The surface covered by this binder ran across several helices and loops of a DUF2769 domain-containing protein. It offered methionines, prolines and small aliphatic side chains, interspersed with charged and polar groups.

Target sequence: MPRIEYTKDNLGDCRCPNCPVRETSACIANRVAQIGQTQATVMSVPGAPARMPAPQAVQMLFCSHAVGKSECTDLNTSLACNCPGCPVWTRNDLGSTYFCTRGAAA

Starting minibinder, 69 residues: DEDEEEFELWFLAYIFRNLARQLIRLLRRRGRGEKVNDEELIRLIRNIIILRRVIIRRRRRIRRRRQHQ

Predicted complex (target, then binder):
């Protein structure tokens, strides 16, 4: 199974932010809000650059081994996974879905 | 370079959209009579305003640079 690297290109093409499984999770929403708090605090300093979060905090691109599965327990896997519509999934010919609950080893 | 600036702008927009969604969720809970922590709500609004301001400033910088090429 190909390894999906934690890169700007993969993050930009990732469709996890639009996935029903992810978007209905309050746990994920709270974790992204924490990222937003950190970014707003840093950017209050003049000249500060935007910083990519650590892979474990980013809450997207779960098909990457660097990101790993979500620690959130409220991901509703009864909803349709958006992975088959994702450019990252397609160009790497990935065969699994629901990486947010399974991790990249699935 | 321009690719780095475009990615940073995209990432800021990603964060902004997620915070805006969270604000809507909290307001809907409050509208239903659920207790919502006022301090959390105020911090969320403040962070959204800051991010919007940074996004606008960076878009203006990119636009000005293109006009002077």
């Amino acid at each position: 199974m190909p390894r999906i690297e934690y890169t700007k290109d993969n993050l930009g093409d990732c469709r996890c932010p639009n996935c029903p499984v992810r978007e209905t999770s309050a746990c994920i929403a709270n974790r992204v809000a924490q990222i937003g708090q950190t970014q707003a605090t840093v950017m209050s300093v003049p000249g500060a650059p935007a910083r990519m979060p650590a892979p474990q905090a980013v809450q997207m691109l779960f098909c990457s081994h660097a990101v790993g599965k979500s620690e959130c327990t409220d991901l509703n896997t009864s909803l349709a996974c958006n992975c088959p519509g994702c450019p990252v999934w397609t160009r790497n010919d990935l065969g699994s879905t629901y990486f947010c609950t399974r991790g990249a080893a699935a | 370079d321009e690719d780095e600036e475009e990615f940073e702008l995209w990432f800021l927009a990603y964060i902004f959209r997620n915070l805006a969604r969270q604000l809507i969720r909290l307001l809907r809970r409050r509208g239903r009579g659920e207790k919502v922590n006022d301090e959390e709500l105020i911090r969320l609004i403040r962070n959204i305003i800051i991010l919007r301001r940074v996004i606008i400033r960076r878009r203006r910088r990119i636009r000005r640079r293109r006009q002077h090429q």

Every structure and binding outcome here was computed, not measured.

At the start, the binder's first helix made most of the contacts, stretching from a salt bridge with the target's Lys8 to another with its Glu23. The second helix leaned against the target's Gln37, Ala40 and Met43. A script chose the mutations, building each variant on the best design so far.

## Variant 1: L12V/R21Y

After L12V/R21Y, predicted binding moved neither up nor down, and the starting design stayed. In the binder's first helix, the shorter Val12 still reached the target's Met43. Tyrosine at 21 gave up arginine's salt bridge and only grazed the target's Glu23, suggesting that this charge pair was dispensable here.

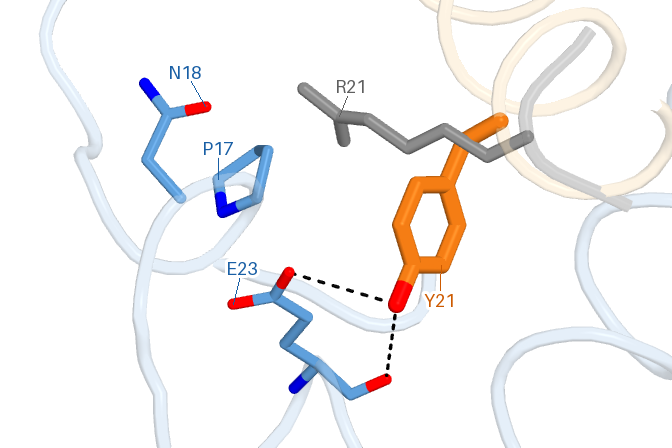
R21Y, with the old side chain gray, the new one orange, and the target's Pro17, Asn18 and Glu23 blue. Here and below, any dashes link polar atoms that lie close in one sampled model; some don't hold up in repeat predictions, and the text doesn't count them.

## Variant 2: F11M/R21K

The computed verdict on F11M/R21K was steady binding, so neither mutation was kept. The binder's Met11 held on to the target's Pro53 but lost its Gln39, which the broader phenylalanine had reached. Lysine at 21 preserved the positive charge and the salt bridge with the target's Glu23.

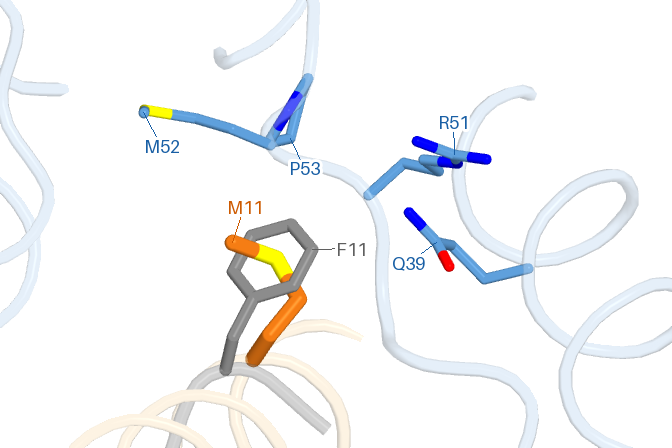
F11M beside the target's Gln39, Arg51, Met52 and Pro53.

## Variant 3: E8Q/N18R/Q22N/N47R

Against the starting design, E8Q/N18R/Q22N/N47R was predicted to be equivalent and was set aside. The pose shifted. The binder's Gln8 hydrogen-bonded to the backbone of the target's Arg51, and arginine at 18 paired with the target's Glu23, though close to its like-charged Arg22. Position 22 lost its hydrogen bond to the target's Asn30, and position 47 moved onto its Ala33. Gains and losses may have cancelled.

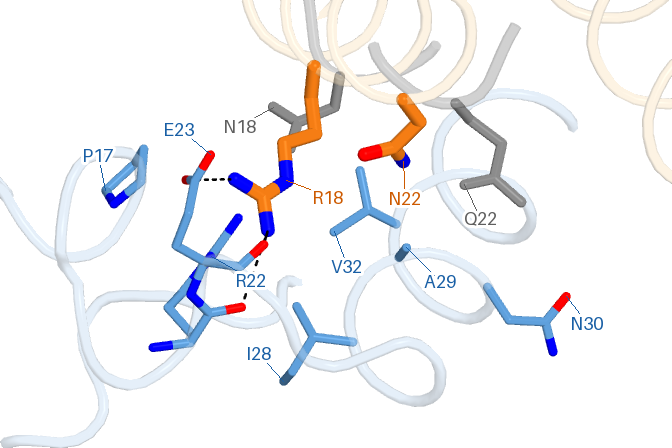
N18R/Q22N near the target's Arg22, Glu23, Ala29, Asn30 and Val32.

## Variant 4: L19F/V54G

The expected effect of L19F/V54G was much stronger binding, making this the best design so far. The binder's Phe19 covered the target's Gly36 as well as Ala33. Such small residues leave a flat patch on a helix, which can suit an aromatic ring. In the binder's second helix, Gly54 nearly let go of the target's Met43, while the binder's Phe11 and Tyr14 gained contacts elsewhere. The binder may have settled more snugly, but neither mutation was tested alone.

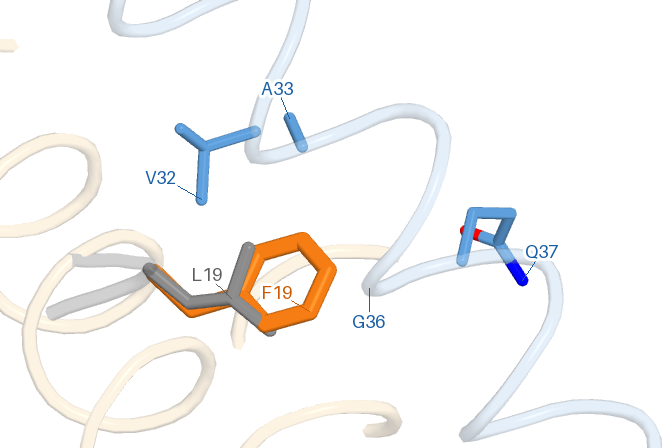
L19F beside the target's Val32, Ala33, Gly36 and Gln37.

## Variant 5: E8L/L12I/N47L/I50K

Next came E8L/L12I/N47L/I50K, and the prediction was a large loss. The binder's Leu47 could not make asparagine's hydrogen bond to the target's Gln37. Lysine at 50 lost the target's Met43 and brought a charge to a nonpolar patch. Leucine at 8 kept the target's Ala50, whereas isoleucine at 12 lost it. Any of these changes could have contributed, and all were discarded.

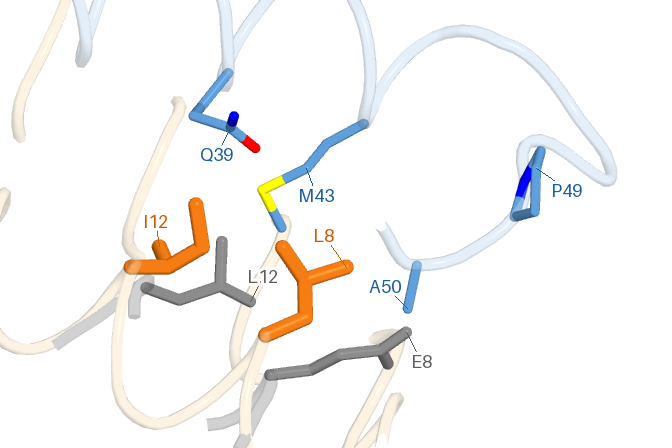
E8L/L12I with the target's Gln39, Met43, Pro49 and Ala50.

## Variant 6: Y14V/R43L

With Y14V/R43L in place, the target was engaged far worse in the model, and the pair was dropped. No reliable pose emerged. The binder's Tyr14 had nestled against the target's Pro17, Val32 and Met60, hydrogen-bonding to its Arg22 and the backbone of its Val58 and Gln59. Valine has neither that reach nor a hydroxyl. Since the binder's Arg43 had hardly met the target, losing the tyrosine seemed the likelier cause.

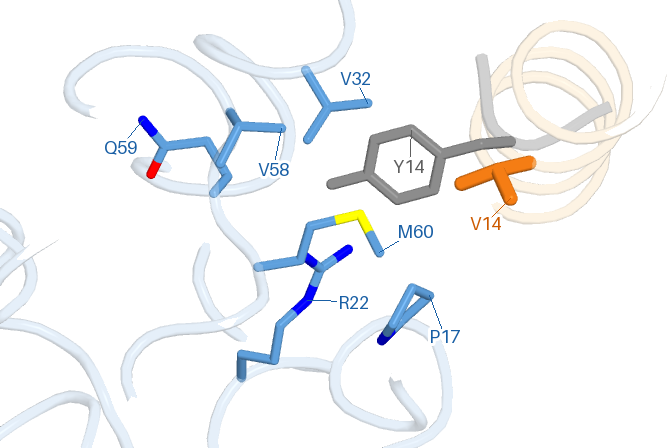
Y14V among the target's Pro17, Arg22, Val32, Val58, Gln59 and Met60.

## Variant 7: K35E/R43Q

Modelled binding after K35E/R43Q stayed level, and the best design so far was unchanged. The charge reversal sat in a binder loop without lasting target contact, and glutamine at 43 merely brushed the target's Gln37, as arginine had.

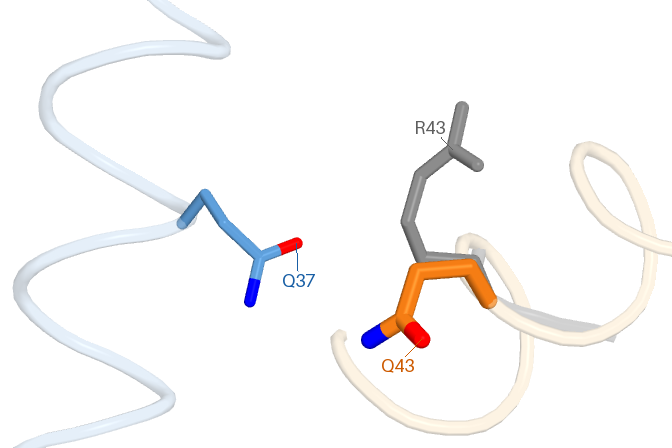
R43Q beside the target's Gln37.

## Variant 8: E8F/Q22M

For E8F/Q22M, the computed verdict was weaker binding, so the pair was not kept. The binder's Phe8 reached the target's Gln39 as well as Ala50. Methionine at 22 traded a hydrogen bond with the target's Asn30 for nonpolar contact with its Ala29 and Ala33. The binder's Leu12, Ile15 and Asn47 also lost some packing, which may have outweighed the additions.

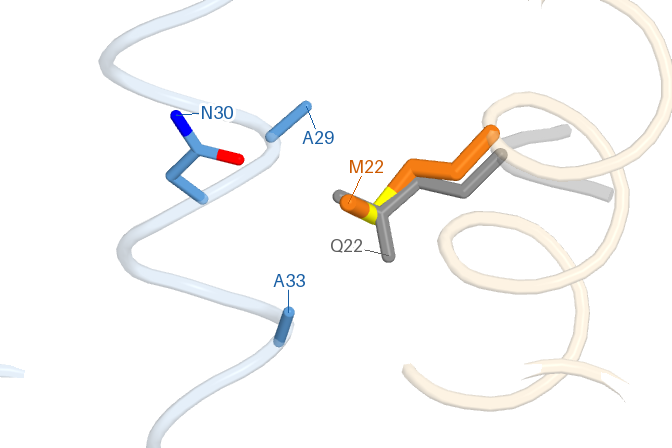
Q22M near the target's Ala29, Asn30 and Ala33.

## Variant 9: E4W/F7D/Y14L/R21K

Compared with the best design so far, E4W/F7D/Y14L/R21K was predicted to be far worse and was discarded. The binder could not be placed with confidence, leaving only the old contacts as clues. Its Glu4 had paired with the target's Lys8, and its Phe7 had rested on the target's Leu11 and Met52, unpromising company for aspartate. Leucine at 14 could not supply tyrosine's hydrogen bonds. R21K, which kept its charge, seemed the least suspect.

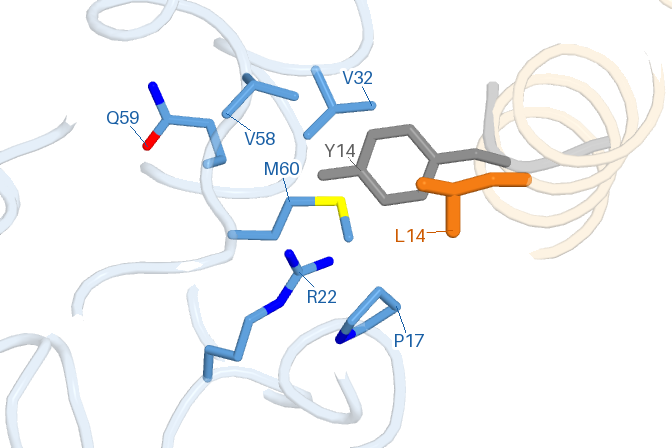
Y14L laid onto the earlier design's pose, with the target's Pro17, Arg22, Val58 and Met60.

## Variant 10: E8F/W10I

E8F/W10I was expected to strengthen binding, and it became the best design so far. The binder's Phe8 now spread over the target's Gln39, Ala50, Arg51 and Met52. The smaller isoleucine at 10 left the target's Gly12 and Met60, kept its Leu11 and reached its Lys8, which also gained salt bridges from the binder's Asp3 and Glu6. E8F had lost ground alongside Q22M, so the partner mattered; perhaps removing the bulky tryptophan let the helix reseat.

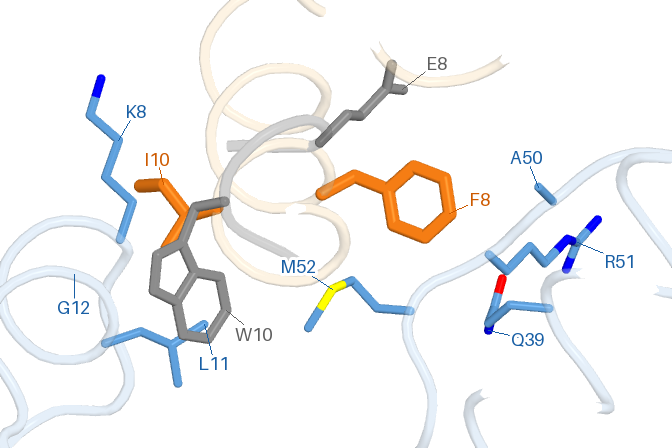
E8F/W10I with the target's Lys8, Leu11, Gln39, Ala50, Arg51 and Met52.

## Variant 11: F8L/F11L/Y14Q/Q22E

F8L/F11L/Y14Q/Q22E returned a large predicted loss and was dropped. The binder's leucines at 8 and 11 both fell short of the target's Gln39. Glutamine at 14 still hydrogen-bonded to the target's Arg22 but lost its Pro17 and the Val58 backbone, while glutamate at 22 found no stable partner. Together, the aromatic rings seemed to fill space that smaller side chains could not.

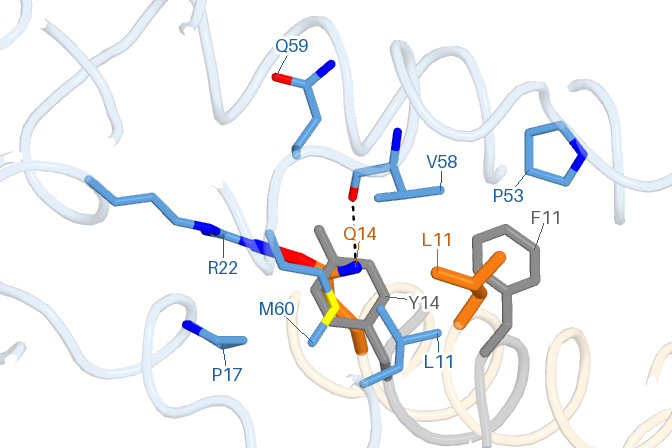
F11L/Y14Q among the target's Leu11, Pro17, Arg22, Pro53, Val58 and Met60.

## Variant 12: F7M/K35E

With F7M/K35E, the binder was predicted to engage the target about as well as before, and the variant was set aside. The binder's flexible Met7 covered the target's Tyr6, Thr7, Lys8 and Leu11, missing only Met52, so a ring appeared unnecessary there. The binder's Glu35 again had no lasting contact.

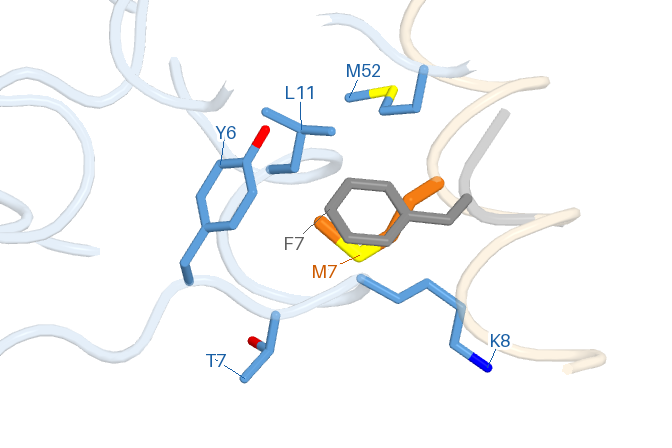
F7M beside the target's Tyr6, Thr7, Lys8, Leu11 and Met52.

## Variant 13: F7Y/F8N

After F7Y/F8N, modelled binding fell sharply, and neither mutation was kept. The binder's Tyr7 and Asn8 gained hydrogen bonds to the target's backbone, at Tyr6 and Arg51 respectively, but asparagine covered less than the ring had and lost the target's Gln39. Polar groups must shed water to enter an interface, and the new bonds may not have repaid that cost.

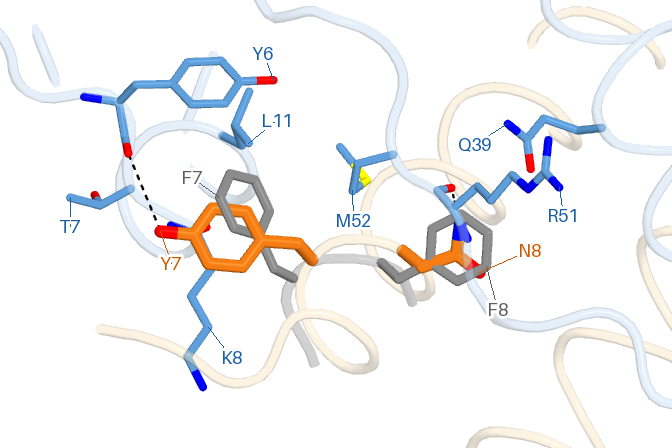
F7Y/F8N with the target's Tyr6, Lys8, Leu11, Gln39, Arg51 and Met52.

## Variant 14: D3L/N47K

The prediction for D3L/N47K was that binding worsened, and the pair was discarded. The binder's Leu3 could not keep aspartate's salt bridge with the target's Lys8. Lysine at 47 still hydrogen-bonded to the target's Gln37 but left its Ala40. Either loss could have mattered.

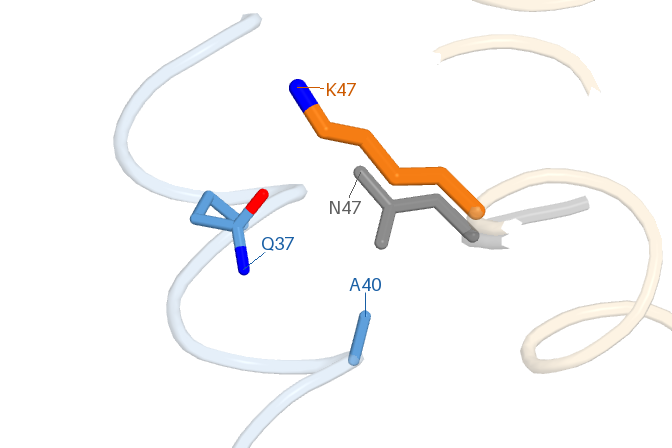
N47K near the target's Gln37 and Ala40.

## Variant 15: D3Y/F7M/R21K/Q22M

Set against the best design so far, D3Y/F7M/R21K/Q22M was predicted to bind better and took its place. The binder's Tyr3 replaced a salt bridge by lying along the target's Lys8 and hydrogen-bonding to its backbone. Lysine at 21 kept the target's Glu23 and added a hydrogen bond to its Pro17 backbone. Methionine at 7 preserved the ring's contacts, and methionine at 22 settled on the target's Ala33. Only D3Y was new to the series, but the changed background meant that the credit stayed shared.

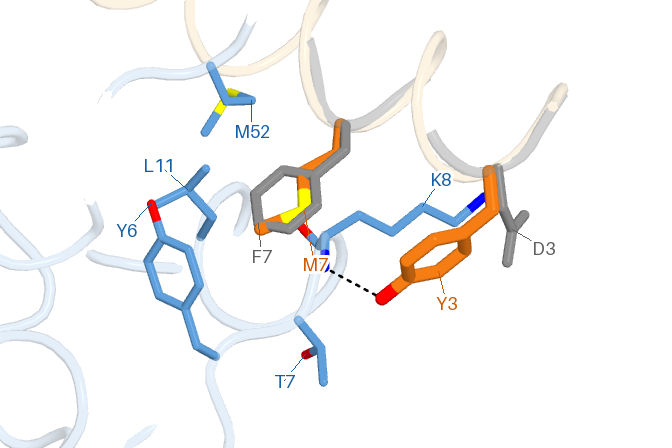
D3Y/F7M beside the target's Tyr6, Thr7, Lys8, Leu11 and Met52.

## Variant 16: R25K/L51F

R25K/L51F was expected to make binding neither stronger nor weaker, and it was not kept. In the binder's second helix, Phe51 reached the target's Gly36, Gln39, Ala40 and Met43, a patch leucine had only skimmed. Lysine at 25 lost the salt bridge with the target's Glu23, possibly offsetting that gain.

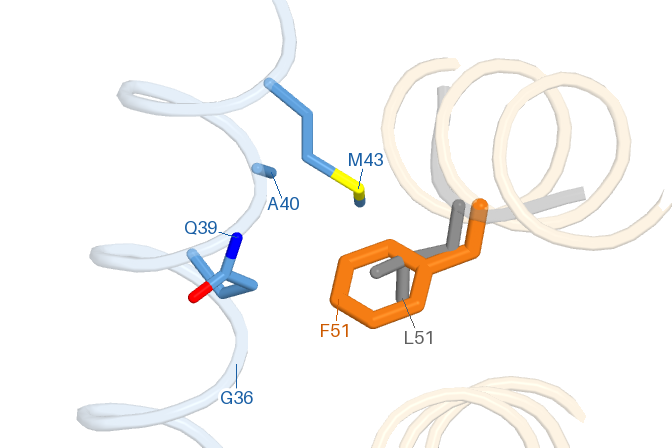
L51F with the target's Gly36, Gln39, Ala40 and Met43.

## Variant 17: R25K/I50V

R25K/I50V came out neutral in the prediction and was set aside. The binder's Val50 kept isoleucine's nonpolar contacts with the target's Ala40 and Met43. Position 25 again lost its salt bridge without evident cost, which weakened the idea of an offset in the previous variant.

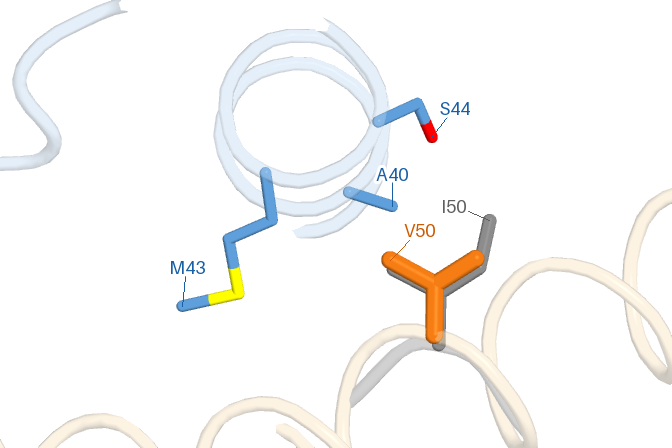
I50V near the target's Ala40, Met43 and Ser44.

## Variant 18: A13K/L51F

With A13K/L51F in place, modelled binding roughly matched that of the best design so far, which stayed. The binder's position 13 had no lasting target contact before or after. Its Phe51 again spread across the target's helix, and the contacts did not explain why this brought no benefit.

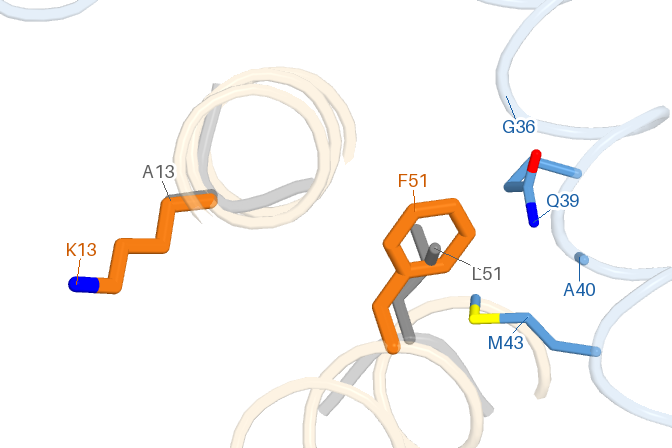
A13K/L51F with the target's Gly36, Gln39, Ala40 and Met43.

## What the predictions favored

The overall best was variant 15, carrying D3Y/F7M/E8F/W10I/L19F/R21K/Q22M/V54G and predicted to bind far better than the start.

Final sequence: DEYEEEMFLIFLAYIFRNFAKMLIRLLRRRGRGEKVNDEELIRLIRNIIILRRGIIRRRRRIRRRRQHQ

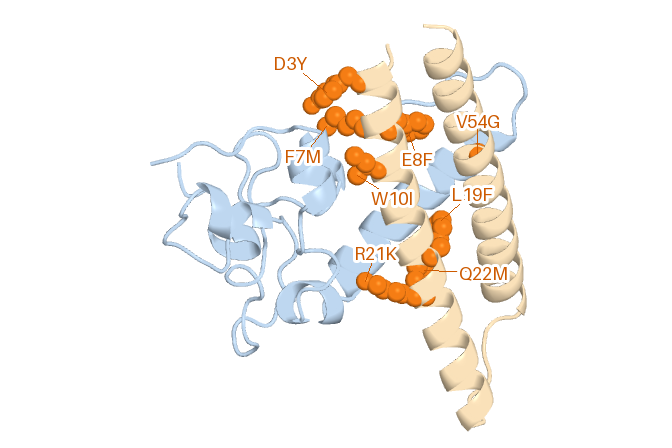
The final complex, with the target pale blue, the binder pale orange, and side chains that differ from the start as orange spheres.

The predictions favored a first helix rich in aromatic and nonpolar side chains, although mutations always came in groups, so each position's role remained an inference. The binder's Tyr14 combined packing with hydrogen bonds to the target's Arg22 and backbone. Phenylalanines at 8 and 11 covered the target's Gln39 and the loop around its Met52, and another at 19 lay over its Ala33 and Gly36. Gains at 8 and 19 came alongside smaller residues at 10 and 54, respectively.

Binder position 7 accepted phenylalanine or methionine. Toward the edges, the best combination had tyrosine at 3, lysine at 21 and methionine at 22, supported from the second helix by Asn47 and a branched nonpolar residue at 50. Salt bridges to the target's Glu23 seemed individually dispensable, and extra bulk at binder position 51 brought no evident gain.

The predictions disfavored variants that put polar side chains at binder positions 7 and 8 together, or a charge at 7 or 50. Above all, they favored keeping the binder's Tyr14: every variant that replaced it was predicted to bind far worse.